User: What chemical problem does this site on phosphoenolpyruvate-protein phosphotransferase, from Eubacteriales, pose for a 66-residue minibinder?

Target: MVLEGKSVFGGIAIGRLSIYNKKENQVKREKITDVEAEITRFTDAKETAKEQLKGFYKKAVKEVGEVNAAIFEVHQMMLDDLDYVESITNMIRTQEVNAEFAVASTGDNFSKMFAAMDDDYMKERAADVKDISNRVISILQNAENGSVTGEEPVILLADDLAPSETVQLDKSKVLSFVTRHGSTNSHTAILARTMNIPALIGIDFSEDVNGKMGIVDGYTGTLYIEPDEEIMKKYEAKKPRMKIRSVFYWN

Starting binder: QGFHFFIKYLEKIKKELKKEFDILFKEIGVDENISPEELYEKYFKDKADYSLFLAAYKKYKKKKKQ

A model of the two together, with the target as the first chain:
Amino acid sequence: MVLEGKSVFGGIAIGRLSIYNKKENQVKREKITDVEAEITRFTDAKETAKEQLKGFYKKAVKEVGEVNAAIFEVHQMMLDDLDYVESITNMIRTQEVNAEFAVASTGDNFSKMFAAMDDDYMKERAADVKDISNRVISILQNAENGSVTGEEPVILLADDLAPSETVQLDKSKVLSFVTRHGSTNSHTAILARTMNIPALIGIDFSEDVNGKMGIVDGYTGTLYIEPDEEIMKKYEAKKPRMKIRSVFYWN
Amino acid sequence: QGFHFFIKYLEKIKKELKKEFDILFKEIGVDENISPEELYEKYFKDKADYSLFLAAYKKYKKKKKQ
């Protein structure tokens, strides 16, 4: 099977396809008995999220530079926004619901607000609201994020990758990025260029490709899924030997 | 209406960057032959993320067509 999209960085990657599963936080509406304890639980989770984002900032500066790492400072500011915080705490007080539900509900409402704006830059903040909200929920649930954890390097497939997701990846395990969505100057695209690995956007893969062998042609914008022996031989001859080790080894 | 403090901050940042970027766009002589991606890589990648740059660029191009 052959899928075509747009290349954001050239090169050849040959390897197993792995679909990045964003762990959807399962949030149920639950009645609580101690409102002030639940507000404290939310507040502590929010401050923990901010500390994580400070750490992500420091790591991202090294990977994509200060300008592109600034999104993690924006996320910290969003977490402290009084309308965001008060919407969550007022929901806990007035509806007597768990913090997870209050964060999820508030996040969904404000994400929809940004998505409805007639300003493309503001629309992009819809994803940021979801990202910071999901981070707080994961802390509240003591959940580990679903990440790519395998022994072999993979071609990573996703709908889109949030900046926080890219910063947490084990880069030694990523041969290529392939996304359904994104732009040529997205965080993922910038990271791929810094890593000198091929990346494609606009590839509409089905979920059943997970675990299959693939080839990313970053020169043509092509993803081959289960390539035959002739295609495999063609691309094995093209693949640069030393590409993975060259630039990022210099620490 | 939510996030109004954050939105106000973003609008302030957009306005300040627009002033600076309009001067640079005029000095560079932005025309239809340079893509926004090429312009960004050459002159703006160390000044703003691409999304914020693109917002300023689109406003500049729209204003110039009037």

Reply: The site is largely helical and mixes oily side chains, including Met78, Phe110, Phe114 and Tyr121, with acidic ones such as Asp83, Asp119 and Asp120. A binder has to cover the oily surface without burying charges that lack a partner. Every structure and binding outcome here is computed, not measured. Each mutant is built on the incumbent, the best design so far, and compared with it.

User: True or false: F3Y with Y9L strengthens binding.

Reply: False; predicted binding gets far weaker, and the mutant has no reliable placement. The binder's loop residue Phe3 normally nestles among target Met78, Tyr84, Phe110, Met113, Phe114 and Val129, while binder Tyr9 rests against target Met77. A hydroxyl may be costly in that oily pocket, but either edit could be responsible.

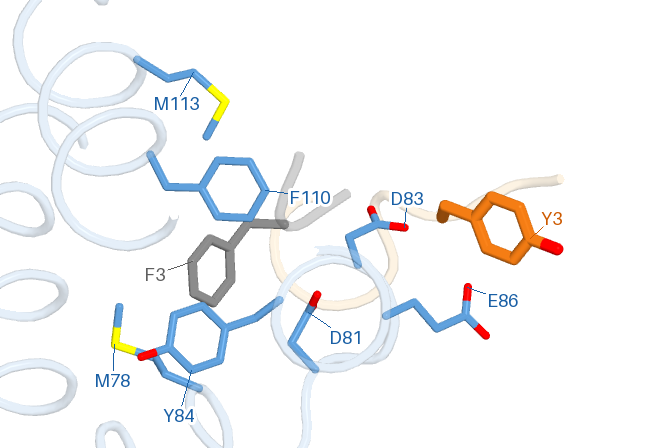
F3Y laid onto the incumbent's pose near target Met78, Tyr84, Phe110 and Met113, with the old side chain gray, the new one orange and target residues blue. Only one of the repeated predictions is pictured each time, with dashes for its possible hydrogen bonds; the text follows the consensus of the predictions, so the two can differ.

User: Would the H4S, K45A, D49E mutant bind better or worse than the incumbent?

Reply: Far worse, by prediction, with no dependable pose. Binder His4, in the first helix, hydrogen-bonds to target Asp83, whereas binder Lys45 and Asp49 only graze the region around target Val67. Serine may be too short to replace histidine, though the edits cannot be separated.

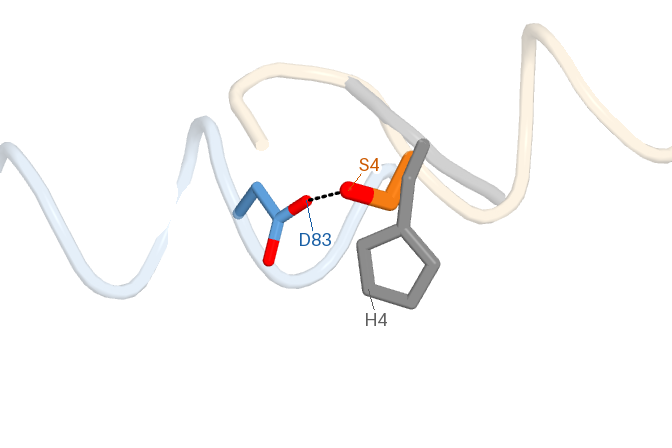
H4S beside target Asp83.

User: Does L10F enhance binding?

Reply: No, predicted binding is about the same, so Leu10 stays. This first-helix leucine lies against target Tyr121, Met122 and Arg125. Phenylalanine keeps Tyr121 and Met122 but trades Arg125 for Val74, apparently an even exchange.

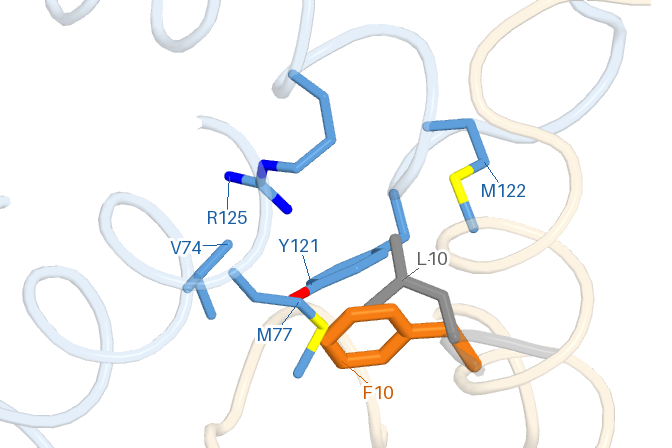
L10F with target Val74, Met77, Tyr121, Met122 and Arg125.

User: Would I7V be a gain or a loss?

Reply: A predicted loss. Binder Ile7 presses against target Phe114, which valine, a carbon shorter, merely brushes. Binder Leu10 also loses touch with target Arg125. The position seems to need isoleucine's reach.

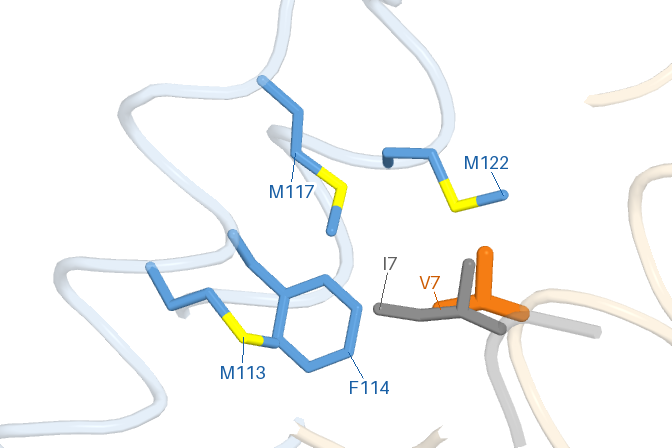
I7V near target Met113, Phe114, Met117 and Met122.

User: True or false: F6W with L10I strengthens binding.

Reply: False; modelled binding gets weaker. Binder Phe6, in the first helix, contacts target Val74, Met77, Met78, Phe114 and Arg125. Tryptophan gives up Met78, Phe114 and a backbone hydrogen bond to Asp81, reaching Tyr121 and Met122 instead. Binder Ile10 misses Arg125, and the binder's hydrogen bonds to target Asp83 disappear. The larger ring may displace the helix, but L10I could contribute.

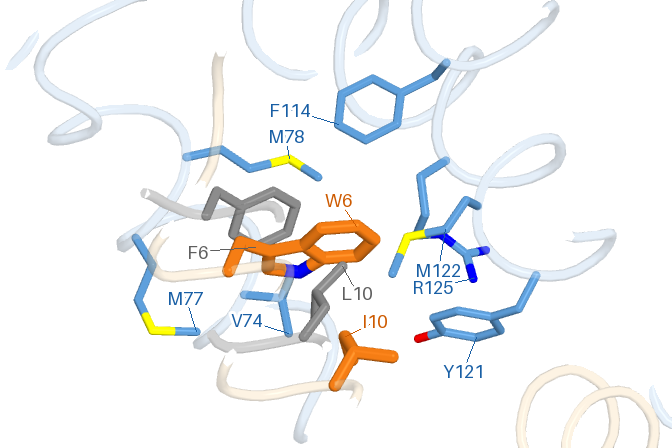
F6W and L10I among target Val74, Met77, Met78, Phe114, Tyr121, Met122 and Arg125.

User: Would Y40L bind better or worse than the incumbent?

Reply: Far worse in the prediction, which finds no convincing pose. Binder Tyr40, in the second helix, only skims target Val67, Asn68 and Asn185, so its contacts don't explain this. The ring may support the binder's own fold.

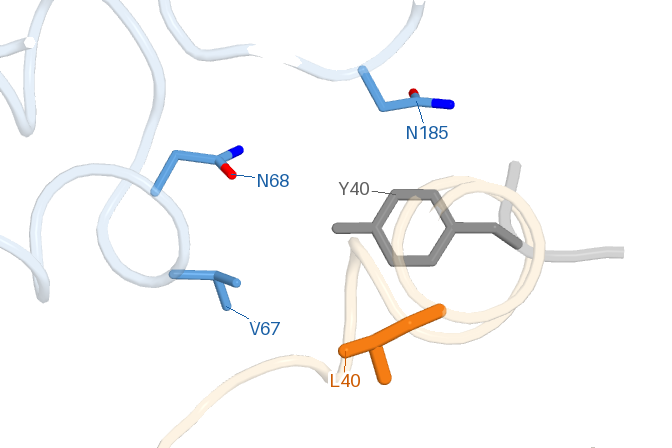
Y40L laid onto the incumbent's pose near target Val67, Asn68 and Asn185.

User: Does combining Y9F, K18Q and I28K enhance binding?

Reply: No, computed binding is essentially unaltered, and none of these is kept. Binder Phe9 rests on target Met77 just as tyrosine does, suggesting that the hydroxyl is dispensable. Binder positions 18 and 28 make no lasting target contact before or after.

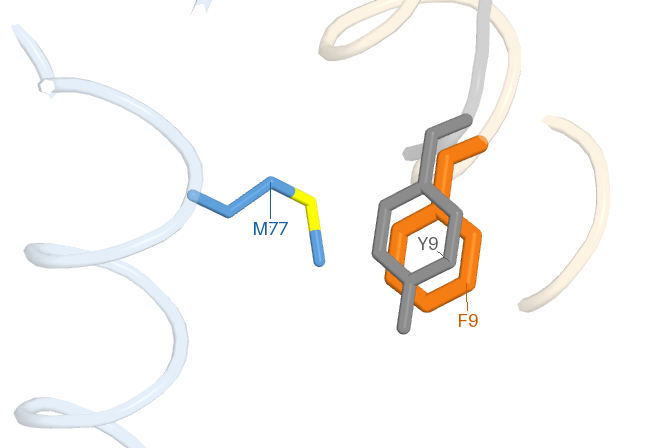
Y9F beside target Met77.

User: Would I7L, Y50F and L52K together be a gain or a loss?

Reply: A large predicted loss, leaving the pose uncertain. In the incumbent, Ile7 meets target Phe114, while third-helix Tyr50 and Leu52 meet target Asn185 and Tyr121, respectively. Putting a charge in place of leucine against that aromatic ring could hurt, as could reshaping position 7 or removing the Tyr50 hydroxyl.

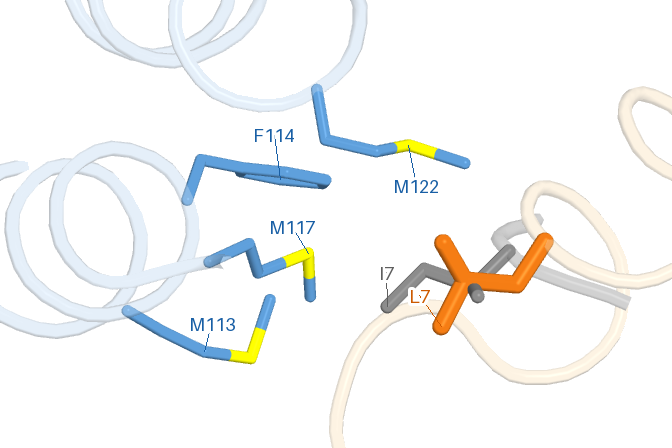
I7L near target Met113, Phe114, Met117 and Met122.

User: True or false: G2K, H4K and Y9F together strengthen binding.

Reply: False; binding is predicted to weaken. In the binder's opening loop, Lys2 lies against target Asp83, Phe110 and Met113, which glycine hardly reaches, and Phe9 still meets target Met77. But Lys4 loses histidine's hydrogen bonds to Asp83 despite its complementary charge. Binder Ile7 also slips off target Phe114, and Leu10 off Arg125. H4K is a plausible cause, though it is not isolated.

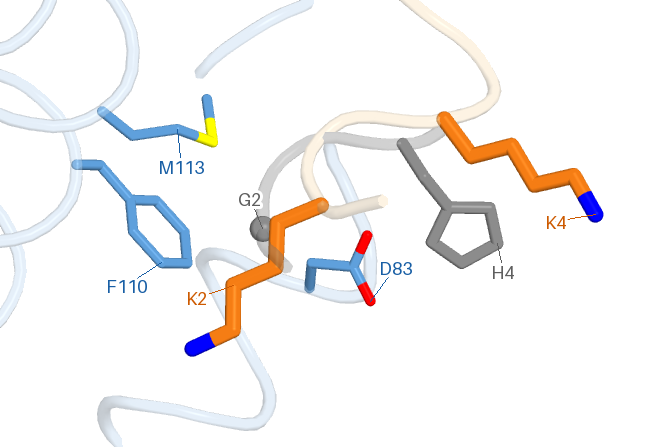
G2K and H4K with target Asp83, Phe110 and Met113.

User: Would the Y40R, L52M, K58V mutant bind better or worse?

Reply: Worse than the incumbent, as modelled, and without a trustworthy pose. Valine cannot form the salt bridge between binder Lys58 and target Asp120. The mutant also replaces Leu52, a partner of target Tyr121, and the ring at position 40, so the blame is unclear.

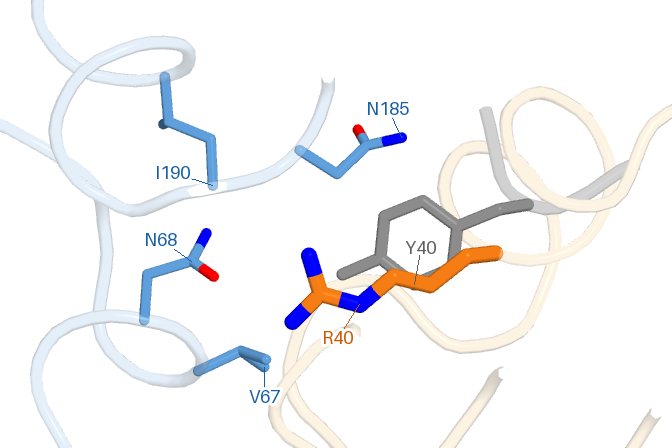
Y40R laid onto the incumbent's pose near target Val67, Asn68, Asn185 and Ile190.

User: Does F6G enhance binding?

Reply: No, it sharply reduces predicted binding, and no clear pose emerges. Glycine removes the side chain covering target Val74, Met77, Met78 and Phe114. That probably leaves a gap, and glycine's flexibility may also loosen the helix.

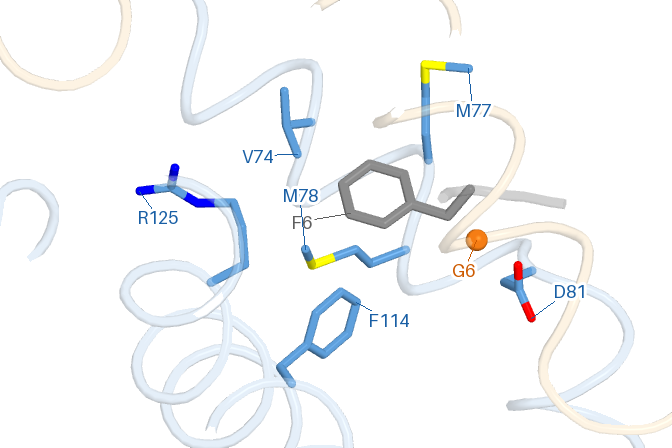
F6G with target Val74, Met77, Met78, Asp81, Phe114 and Arg125.

User: Would F3K be a gain or a loss?

Reply: A large loss is predicted, with no settled pose. The edit replaces the ring enclosed by target Met78, Tyr84, Phe110 and Phe114 with a flexible, charged chain. Target Asp81 and Asp83 are nearby, but apparently cannot compensate for the lost hydrophobic filling.

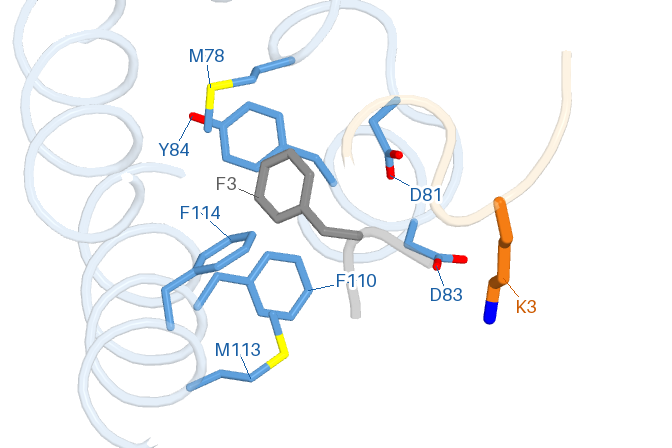
F3K laid onto the incumbent's pose among target Met78, Asp81, Asp83, Tyr84, Phe110 and Phe114.

User: True or false: K14G strengthens binding.

Reply: False; expected binding gets far weaker, and the placement becomes unreliable. Binder Lys14 forms a salt bridge with target Asp119 and leans on Tyr121. Glycine can do neither and may destabilize the first helix, so this does not show that the charge itself is needed.

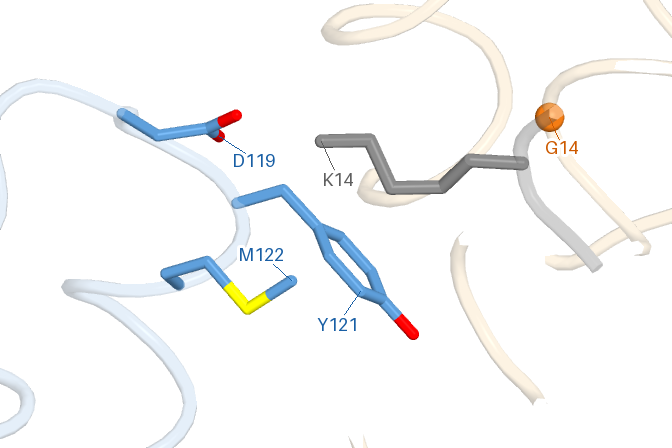
K14G near target Asp119, Tyr121 and Met122.

User: Would F6I bind better or worse than the incumbent?

Reply: Better, by prediction, and it becomes the incumbent. Isoleucine keeps target Met77 and the backbone hydrogen bond to Asp81, while shedding the ring's other contacts. Elsewhere, binder Phe5 gains target Asp81, Leu10 gains Val74, and Tyr40 settles against Asn185. A medium-sized hydrophobic side chain may let its neighbours sit closer while still filling the space that glycine leaves empty.

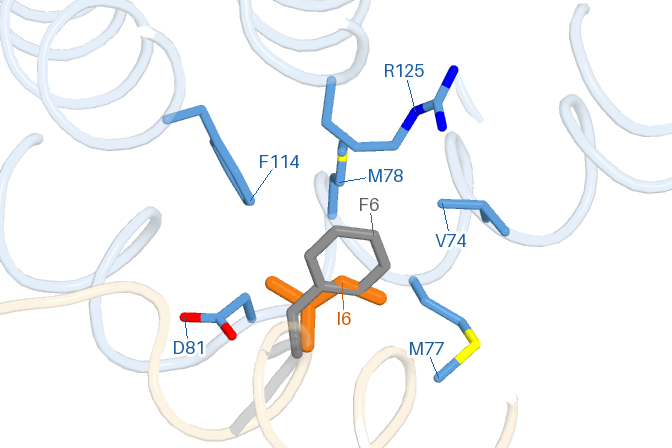
F6I with target Val74, Met77, Met78, Asp81, Phe114 and Arg125.

User: Does adding I6L, K14Q and A55S enhance binding?

Reply: Yes, it enhances predicted binding, and all three carry forward. Binder Leu6 touches target Met78 as well as Met77, though its backbone hydrogen bond to Asp81 is gone. Gln14 replaces the salt bridge to target Asp119 with a hydrogen bond and keeps Tyr121. In the third helix, Ser55 also hydrogen-bonds to Asp119, where alanine only grazes Tyr121, and binder Leu54 and Lys58 nestle against target Asp120. Neutral donors seem to suit Asp119, but no single edit can take the credit.

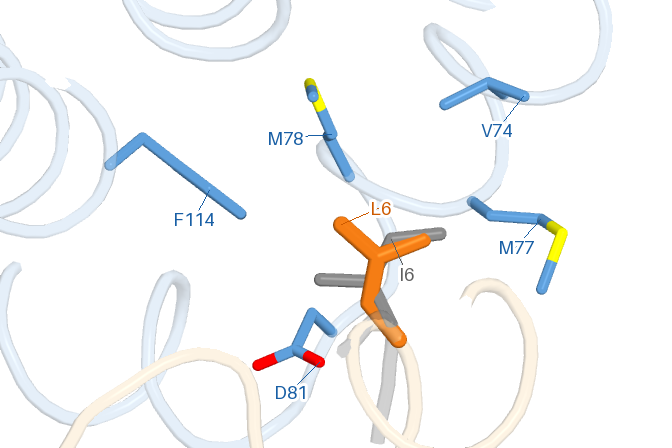
I6L with target Val74, Met77, Met78, Asp81 and Phe114.

User: Would G2K with K63R be a gain or a loss?

Reply: A predicted gain, and both are kept. Where glycine scarcely touches the target, binder Lys2 hydrogen-bonds to Asn109 and lays its chain along Phe110 and Met113. Binder Leu10 gains target Phe114, while His4 retains only its backbone hydrogen bond to Asp83. Position 63 has no persistent contact either way, so G2K is the likelier contributor, though unproven. It also appears in the weaker H4K mutant, so its value may depend on its neighbours.

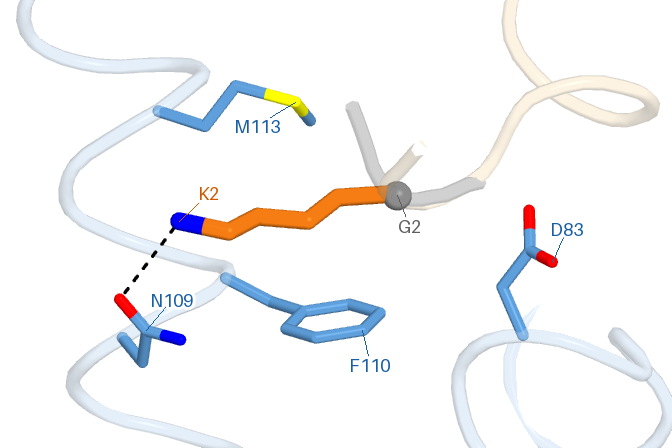
G2K with target Asp83, Asn109, Phe110 and Met113.

User: Which design is best overall?

Reply: That last mutant, which carries G2K, F6L, K14Q, A55S and K63R relative to the start. It is predicted to bind far better than the starting design, with a confidently modelled interface.

Final binder: QKFHFLIKYLEKIQKELKKEFDILFKEIGVDENISPEELYEKYFKDKADYSLFLSAYKKYKKRKKQ

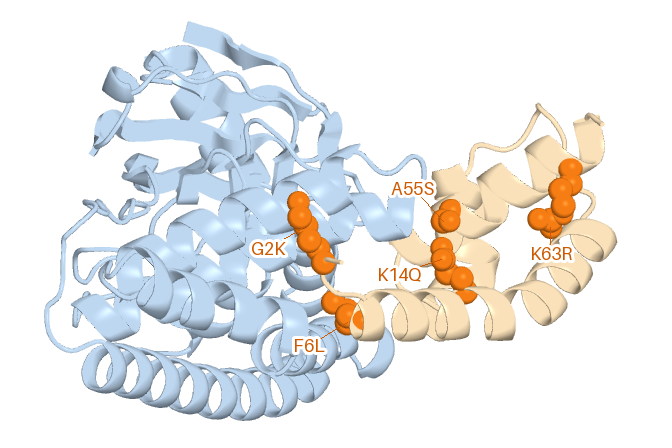
The whole final complex, with the target pale blue, the binder pale orange and side chains that differ from the start as orange spheres.

User: What does this target want from a binder?

Reply: The predictions favor a hydrophobic center with polar partners around it. Binder Phe3 fills the pocket lined by target Met78, Tyr84, Phe110 and Phe114. Position 6 does best with a medium aliphatic side chain against target Met77, and position 7 with isoleucine against Phe114. Position 10 accepts leucine or phenylalanine beside target Tyr121 and Met122, and position 9 appears content with tyrosine or phenylalanine.

At the rim, the favored design offers Lys2 to target Asn109, His4 to Asp83, Gln14, Ser55 and Lys59 to Asp119, and Lys58 to Asp120, while Leu52 rests on Tyr121. The evidence here is softer, coming from combined edits or from contacts alone.

The predictions argue against lysine at position 3, glycine at 6 or 14, valine at 7, and leucine in place of Tyr40. Tyrosine at 3, tryptophan at 6 and replacements for His4 or Leu52 are also suspect, though each appears only alongside other edits.